The target was a porin family protein from Psychroflexus: MKYTTALVIIFLTFLSPGTIAQEQNSTLEYGAKFGLSISEFKGAENLKSLRSTFTAGLISEYSLTEKYALQLELLYSRQGSTNRGNEQGSYFEDSVNLNYFNLPILGKYYINKGLAFELGPQFGYLVNATYESKQAENSNKINVDDDFEKLDMSISAGISYKTDWGFLVGARYSLGLNNINDGFNFESSNLNNAVFQLYFGYLIK

The starting binder was a nanobody (VHH) of 115 residues: QVQLQESGGGLVQAGGSLRLSCAASGSISDDSYVTWYRQAPGKQREWVATMKKKGRITYASSVEGRFTLSRDNAKNTVYLQMNSLKPEDTAVYYCNLILNMRSYWGQGTQVTVSS

In silico complex, binder last:
Amino acid sequence: MKYTTALVIIFLTFLSPGTIAQEQNSTLEYGAKFGLSISEFKGAENLKSLRSTFTAGLISEYSLTEKYALQLELLYSRQGSTNRGNEQGSYFEDSVNLNYFNLPILGKYYINKGLAFELGPQFGYLVNATYESKQAENSNKINVDDDFEKLDMSISAGISYKTDWGFLVGARYSLGLNNINDGFNFESSNLNNAVFQLYFGYLIK
Amino acid sequence: QVQLQESGGGLVQAGGSLRLSCAASGSISDDSYVTWYRQAPGKQREWVATMKKKGRITYASSVEGRFTLSRDNAKNTVYLQMNSLKPEDTAVYYCNLILNMRSYWGQGTQVTVSS
Repeated sequence: MKYTTALVIIFLTFLSPGTIAQEQNSTLEYGAKFGLSISEFKGAENLKSLRSTFTAGLISEYSLTEKYALQLELLYSRQGSTNRGNEQGSYFEDSVNLNYFNLPILGKYYINKGLAFELGPQFGYLVNATYESKQAENSNKINVDDDFEKLDMSISAGISYKTDWGFLVGARYSLGLNNINDGFNFESSNLNNAVFQLYFGYLIK
Repeated sequence: QVQLQESGGGLVQAGGSLRLSCAASGSISDDSYVTWYRQAPGKQREWVATMKKKGRITYASSVEGRFTLSRDNAKNTVYLQMNSLKPEDTAVYYCNLILNMRSYWGQGTQVTVSS
């Protein structure tokens, strides 16, 4: 309840008519983005290892004022978690791979000309899910789409720097707000995505 | 830690039947994933059948209609009933169990189907 209320207030502040109506110098920038991600599941403490993944996609930024902007992204994002260890003298690596199309909708506040704080919701749609296991000579990979929710709702926050020529770099943390587990056998029935991302991109006007 | 032991393999004539068993050292729940794989000499390991939560079962197209996967939770055992066996079903059959995002394998059992 409180987090939802805070998000709505922040979002409405960015969409204030006074901000839009002041000096109309709106600029649309668009481009591409690539990020290196570290993902895990919150709520499954028996999963000890972070999963290194990536994200890539399209990004647009609509400048409403000199300090306030709205950023919309459409990303393909590889997420999930990995369980690593050593058992009977043999190293194992078991992973849940979740692939999403993510739609971040972010308000950006430019502290100065290039440096910005970003905050907003992210909506994800699960494209597919697989479980993959490797130990010694043994391996298997199975489809587990039916065991995970199709929708992932997250809040994302981060910081970015955009150059005058359109190069963008940033760091973002996204925390899932809904339980994505729909029947996969974990010790905990409640799992939330958590993703840290270092990204770079290029925007043109 | 869960240990798995396959049994029930052997030599059978084409058209015959065998029932493979995969016995687990720990409790198996309805939510556990059980998968059978097979590996013929000189070939890559091939997926055969998977039982997901609540008894949802899928089969490889090469075995559908001939093989049946079932479980007995009281005995912590999963069964692969193989009917209408063909020489191309000859392989070592492996049982795999996924529990708490950890995969466990058995040692395998040989199935040989003669002409």

The site combined target strand residues, including Asp94, Tyr131, Asn140 and Ile142, with helical Asp146 and Asp147 and loops bearing Leu47, Phe184 and Phe186. In the binder's CDR3, Met101 lay against target Leu47, Val96 and Phe186, while Arg102 formed salt bridges with target Glu87 and Asp94. CDR1 and CDR2 reached the helical aspartates, and the framework met target Asn138 to Asn140. Numbering is sequential along each chain and follows no antibody scheme.

All structures and outcomes were computed predictions, and nothing was measured in a laboratory. Each trial was made from, and compared with, the best design so far, termed the baseline.

## Trial 1: M101Y

The M101Y variant's predicted affinity for the target was maintained. Tyrosine at this CDR3 position kept target Leu47 and reached Phe184, but gave up methionine's other packing and its backbone hydrogen bonds to target Asn83 and Asn185. The contacts did not explain why this cost so little. The baseline was unchanged.

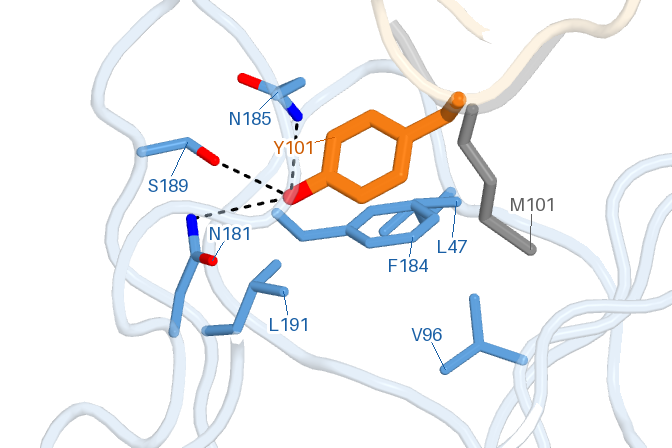
M101Y, with the old side chain in gray, the new one in orange, and target residues including Leu47, Val96 and Phe184 in blue. Dashes in these pictures mark polar contacts in a single prediction; the text follows the consensus of the predictions, so the two can differ.

## Trial 2: K53R

The computed effect of K53R on binding was neutral, and it was not adopted. In CDR2, arginine still rested on target Gly183 but lacked lysine's hydrogen bond to the target Asp182 backbone. The charge was conserved without finding a new partner.

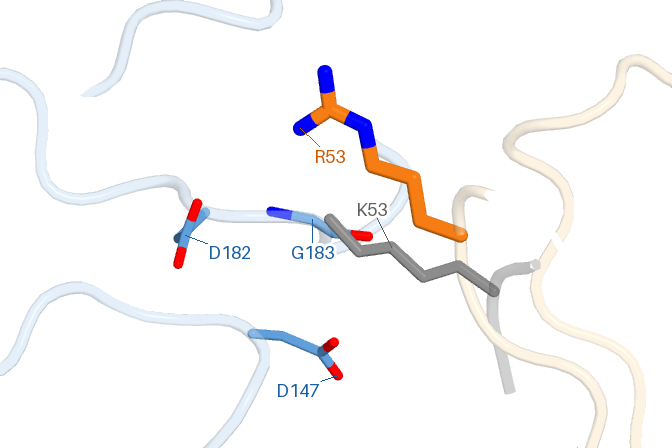
K53R beside target Asp147, Asp182 and Gly183.

## Trial 3: K52Y+K53R+I98V+M101Y

K52Y+K53R+I98V+M101Y left the nanobody a far stronger predicted binder and became the baseline. Binder Tyr101 now sat among target Leu47, Val96, Tyr131, Phe148 and Phe186 and hydrogen-bonded to target Asp147, which also formed a salt bridge with binder Arg53. Binder Tyr52 packed against target Asn143, replacing a hydrogen bond to its backbone, and binder Val98 preserved the contact with target Tyr131.

A largely hydrophobic pocket edged by a carboxylate plausibly suited tyrosine's ring and hydroxyl. However, M101Y and K53R had each been neutral alone, and no single mutation could be credited.

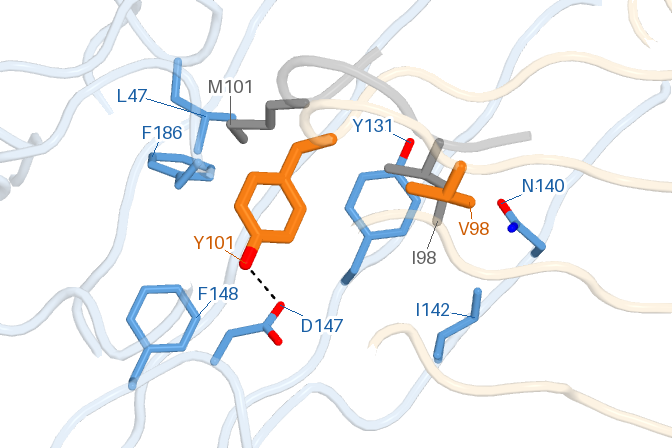
M101Y and I98V among target Leu47, Tyr131, Asp147, Phe148 and Phe186.

## Trial 4: N96S

N96S was predicted to leave the nanobody binding more tightly, and it was carried forward. At the base of CDR3, serine hydrogen-bonded to target Asn140 as asparagine had. The shorter side chain may have made that bond with less crowding, although no new contact accounted for the gain.

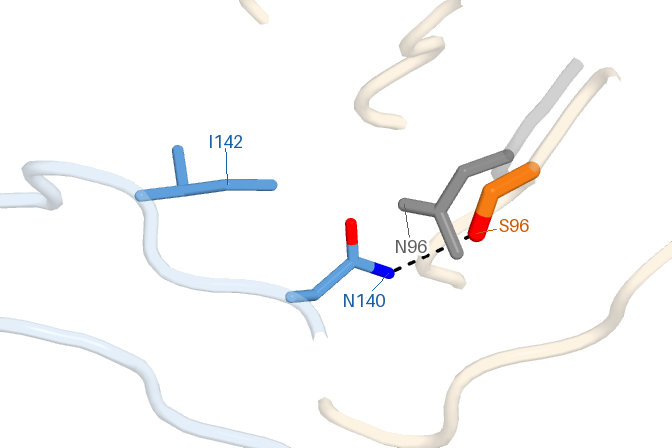
N96S beside target Asn140 and Ile142.

## Trial 5: D31E+Y33H+Y101I+Y104F

Modelled binding after D31E+Y33H+Y101I+Y104F moved downward, and the baseline stood. Binder Ile101 kept target Leu47 but lost much of the pocket and the hydrogen bond to target Asp147. In CDR1, His33 lost target Val144, and Glu31 exchanged target Phe184 for Phe186. Binder position 104 made little contact before or after. Poorer filling of the pocket was a plausible cause, but was not isolated.

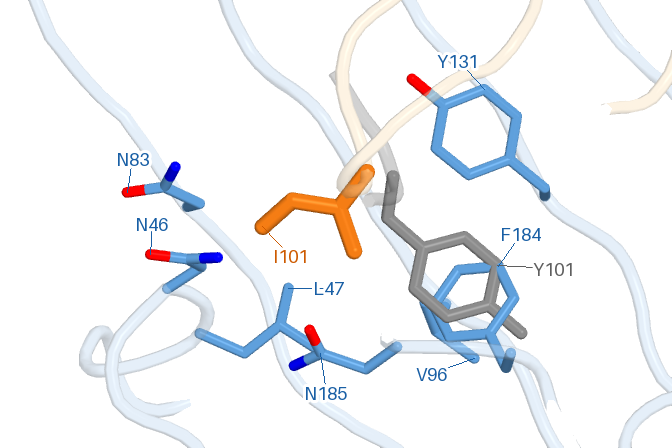
Y101I with target Asn46, Leu47, Tyr131 and Phe184.

## Trial 6: Y101F

Y101F impaired predicted binding and was not kept. Removing the hydroxyl eliminated the hydrogen bond to target Asp147, and the residue left target Phe148 while gaining contacts along target Ser81 to Asn83. Binder Arg102 also lost its salt bridge to target Asp94. Since packing remained extensive, the hydroxyl may have helped position the ring and its loop.

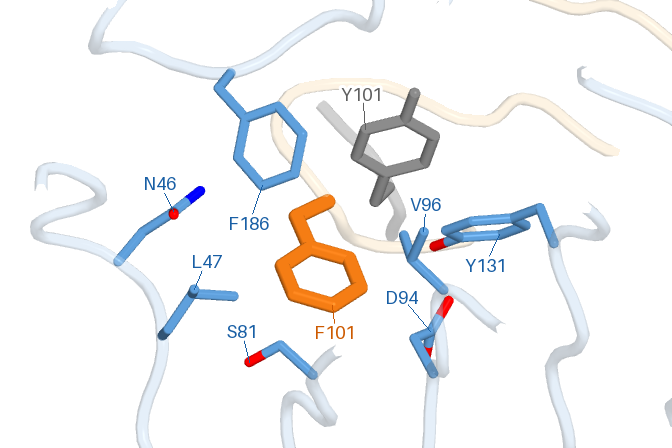
Y101F with target Leu47, Ser81, Asp94, Val96 and Tyr131.

## Trial 7: Y33Q+S96A+R102F+S103G

The Y33Q+S96A+R102F+S103G variant's predicted affinity decreased sharply, and it was discarded. It could not be placed reliably on the target, so its contacts were unknown. The replaced side chains had bonded to target Asp147, Asn140, Glu87, Asp94, Tyr131 and Ser133, suggesting that too much of the polar network had been removed at once.

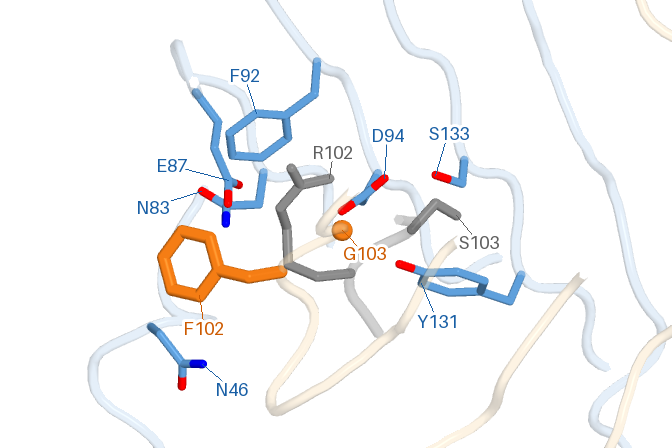
R102F and S103G with target Glu87, Phe92, Asp94, Tyr131 and Ser133.

## Trial 8: D31I+Y101A+S103R+Y104T

The computed effect of D31I+Y101A+S103R+Y104T was strongly negative, and the baseline was retained. No dependable binding geometry emerged. Alanine would have vacated the pocket of binder Tyr101, and arginine may have been too large to replace binder Ser103 beside target Tyr131 and Ser133. Neither could be separated from the changes at binder Asp31, which had touched target Phe184, or the peripheral binder Tyr104.

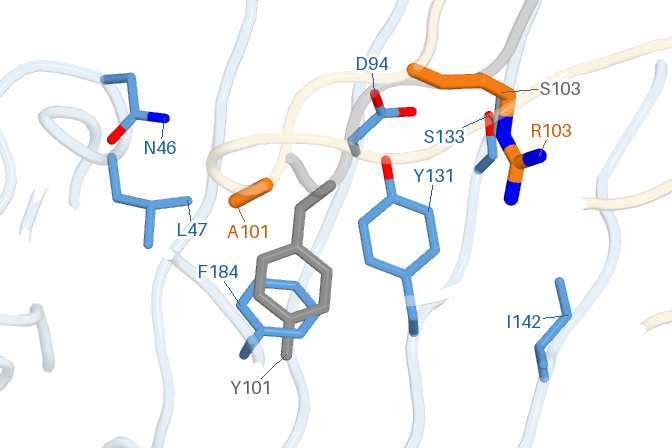
Y101A and S103R with target Leu47, Tyr131, Ser133 and Phe184.

## Trial 9: Y33H+K54R+S96G+Y101T

Y33H+K54R+S96G+Y101T left the nanobody a far weaker predicted binder and was set aside. Binder Gly96 lost the hydrogen bond to target Asn140, and binder His33 lost target Val144. Binder Thr101 met target Asn46, Leu47, Phe184 and Asn185 but abandoned most of the pocket. New salt bridges, from binder Arg54 to target Asp182 and binder Arg56 to target Asp146, apparently did not compensate.

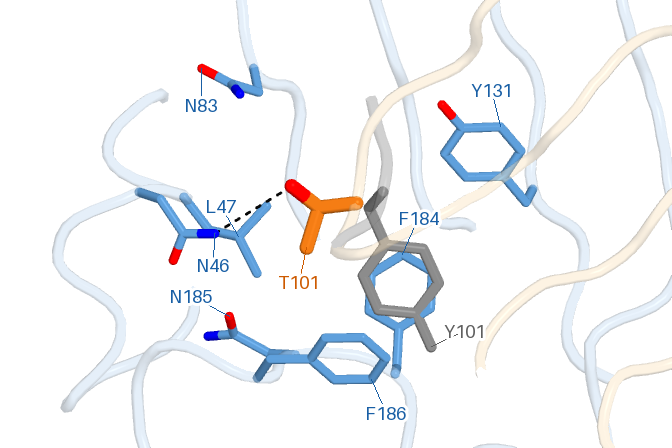
Y101T with target Asn46, Leu47, Phe184 and Asn185.

## Trial 10: D31N

D31N was expected to leave the nanobody binding about as tightly, so the baseline remained. The CDR1 aspartate had rested against target Phe184, whereas asparagine only grazed target Phe184 and Asn185. Neither the charge nor that packing appeared to contribute much.

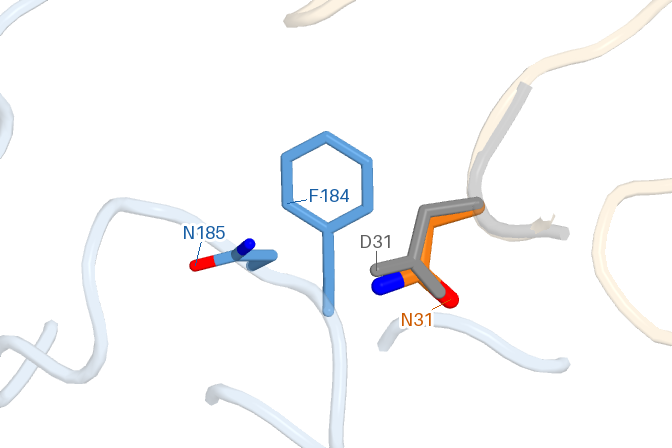
D31N beside target Phe184 and Asn185.

## Trial 11: S96R

Modelled binding after S96R moved far below the baseline, and serine was retained. The complex was too uncertain for contacts to be assigned. Serine had hydrogen-bonded to target Asn140, and a long, charged side chain probably could not fit where serine and asparagine had.

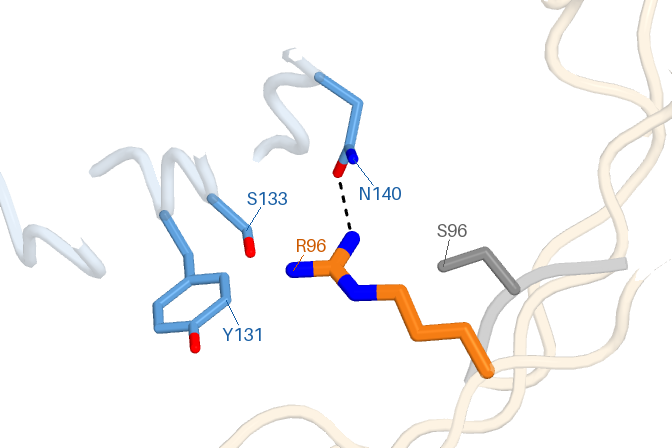
S96R with target Tyr131, Ser133 and Asn140.

## Trial 12: D31L+R53K+V98S+Y101W

D31L+R53K+V98S+Y101W impaired predicted binding and was not adopted. Binder Lys53 lacked arginine's salt bridge to target Asp147, binder Ser98 only brushed target Tyr131, and binder Leu31 had no consistent partner. Binder Trp101 kept target Val96 and Phe186 but turned toward target Phe41 and Ser81 to Asn83. The loss could have arisen at several of these positions.

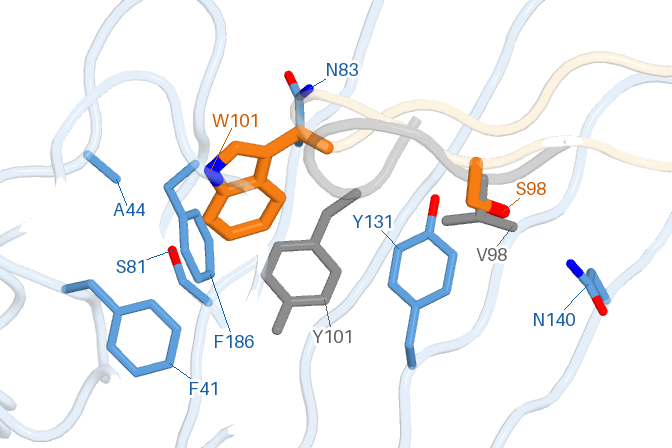
Y101W and V98S with target Phe41, Ser81, Asn83, Tyr131 and Phe186.

## Trial 13: K54R+T58D+S96N+Y101F

The K54R+T58D+S96N+Y101F variant's predicted affinity decreased, leaving the baseline in place. In CDR2, Arg54 and Asp58 made little or no contact. Binder Asn96 still bonded to target Asn140, while binder Phe101 stayed in the pocket without a hydrogen bond to target Asp147. The result agreed with the single mutations, which had favored serine at binder position 96 and tyrosine at 101.

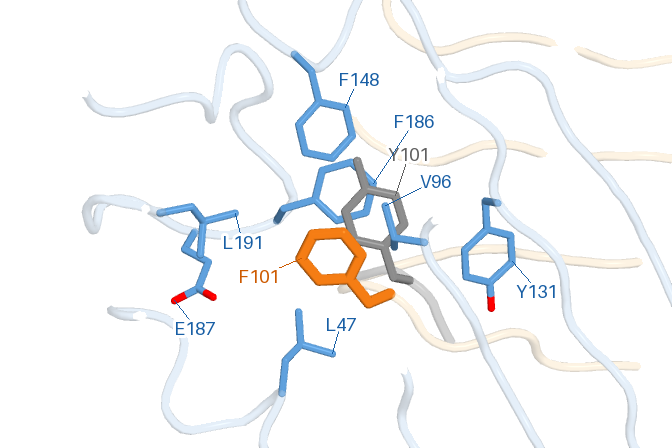
Y101F among target Leu47, Val96, Tyr131, Phe148 and Phe186.

## Trial 14: Y33R+Y52L+S96G+Y101F

The computed effect of Y33R+Y52L+S96G+Y101F was strongly negative, and the variant was discarded. Binder Arg33 gained a salt bridge to target Asp147, but binder Leu52, Gly96 and Phe101 lost their hold on target Ile142, Asn140 and Asp147, respectively. The nanobody also moved on the target, breaking framework hydrogen bonds to target Asn138 and Asn140. This wider disruption may have outweighed the added charge pairing.

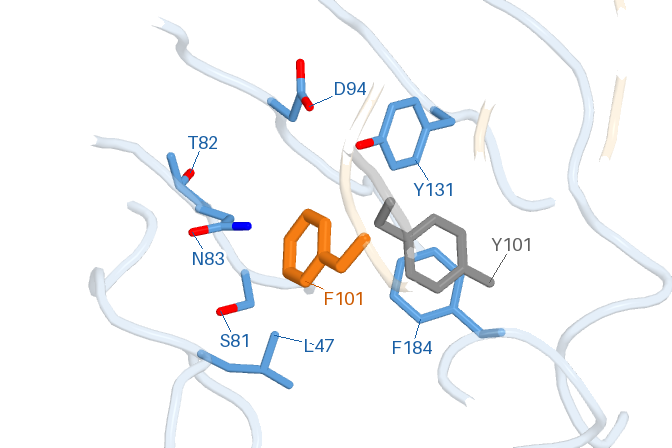
Y101F with target Leu47, Ser81, Thr82, Asn83 and Phe184.

## Trial 15: R102I

R102I left the nanobody a weaker predicted binder and was not kept. The CDR3 arginine had paired with target Glu87 and Asp94 and lain against target Phe92, whereas isoleucine scarcely reached target Asp94 and Tyr131. This acidic patch appeared to favor a long, positively charged side chain.

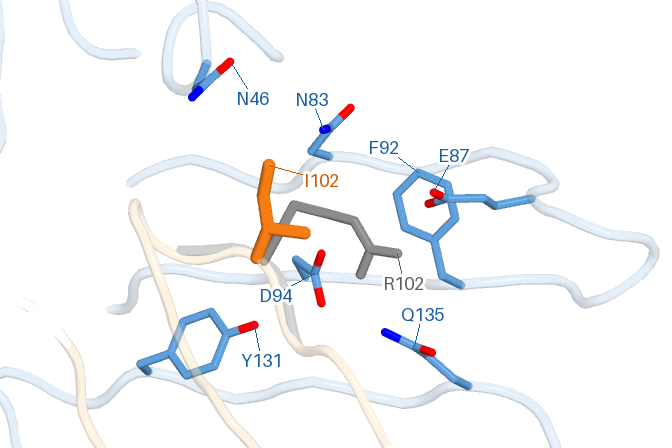
R102I with target Glu87, Phe92, Asp94 and Tyr131.

## Trial 16: V98Y

V98Y was predicted to leave the nanobody binding much less tightly, so valine stayed. Tyrosine extended this CDR3 position's packing from target Tyr131 to Ile142 and Val144. However, binder Tyr101 lost its packing against target Tyr131 and its hydrogen bond to target Asp147. The larger ring seemingly gained its contacts by displacing a neighbor.

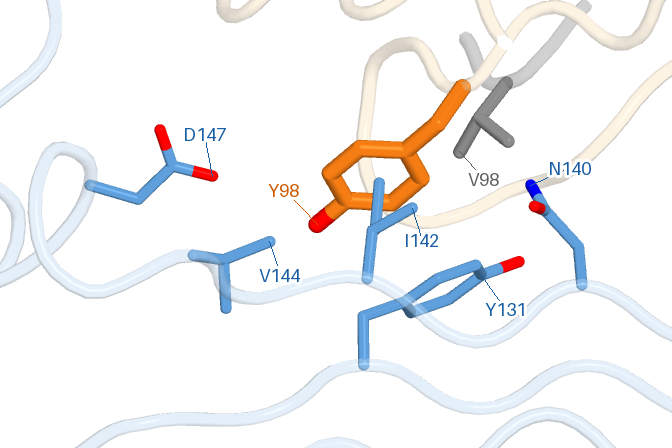
V98Y with target Tyr131, Ile142, Val144 and Asp147.

## Trial 17: S103Y

Modelled binding after S103Y fell steeply, and the baseline stood. The CDR3 serine had hydrogen-bonded to target Tyr131, Ser133 and Asn140, but the variant yielded no trustworthy arrangement for comparison. Tyrosine carries its hydroxyl beyond a bulky ring, which probably could not be accommodated so close to the target's strands.

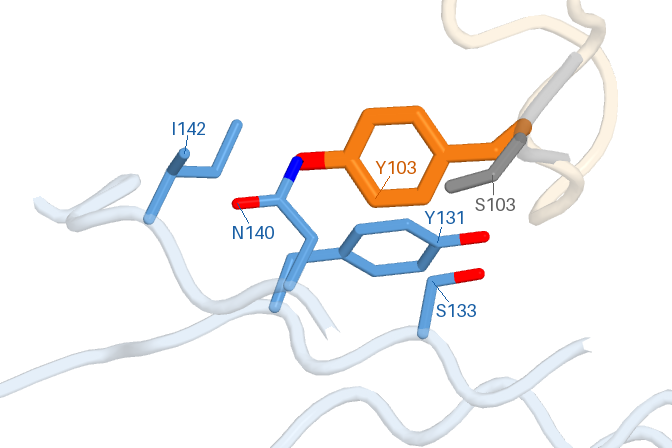
S103Y with target Tyr131, Ser133, Asn140 and Ile142.

## Trial 18: Y101W

Y101W made no appreciable difference to predicted binding, and tyrosine was retained. Tryptophan kept target Leu47, Val96, Tyr131 and Phe148 and added Val144, while losing target Phe186 and the hydrogen bond to Asp147. That bond was therefore dispensable here, perhaps offset by the larger ring or by a new salt bridge from binder Arg56 to target Asp146.

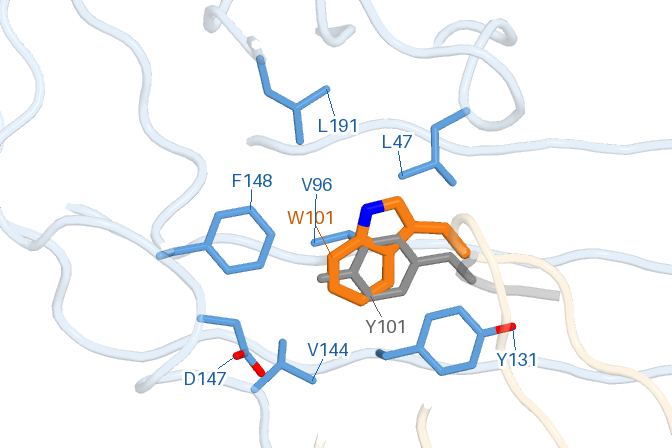
Y101W among target Leu47, Val96, Tyr131, Val144 and Phe148.

## The final design and the target's preferences

The best design carried K52Y+K53R+N96S+I98V+M101Y, from trials 3 and 4. It had a confidently modelled interface and was predicted to bind far better than the starting nanobody.

Its sequence was: QVQLQESGGGLVQAGGSLRLSCAASGSISDDSYVTWYRQAPGKQREWVATMYRKGRITYASSVEGRFTLSRDNAKNTVYLQMNSLKPEDTAVYYCSLVLNYRSYWGQGTQVTVSS

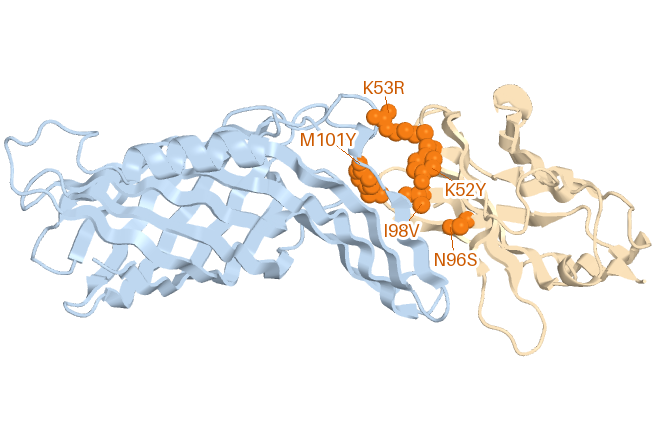
The whole final complex, with the target in pale blue, the binder in pale orange, and side chains that differ from the start as orange spheres.

The predictions favored an interface carried chiefly by CDR3. Binder position 101 was best served by tyrosine or tryptophan in the pocket formed by target Leu47, Val96, Tyr131 and Phe148. Phenylalanine did less well, and smaller residues there accompanied losses once the pocket was engaged, though only in combination with other mutations. At binder position 102, arginine suited target Glu87 and Asp94. Against the target's strands, compact binder side chains were favored: serine at 96 for target Asn140, valine at 98 for target Tyr131, and serine at 103 for target Tyr131, Ser133 and Asn140.

Outside CDR3, the favored design placed binder Tyr33 and Tyr52 against target Ile142, paired binder Arg53 with target Asp147, and kept the framework along target Asn138 to Asn140, although these contributions were not isolated. Binder position 31 tolerated the loss of its charge.

The predictions argued most clearly against bulky residues at binder positions 96, 98 and 103, each of which caused a large loss alone. Extra packing or salt bridges did not rescue variants in which the existing CDR3 contacts had been disturbed.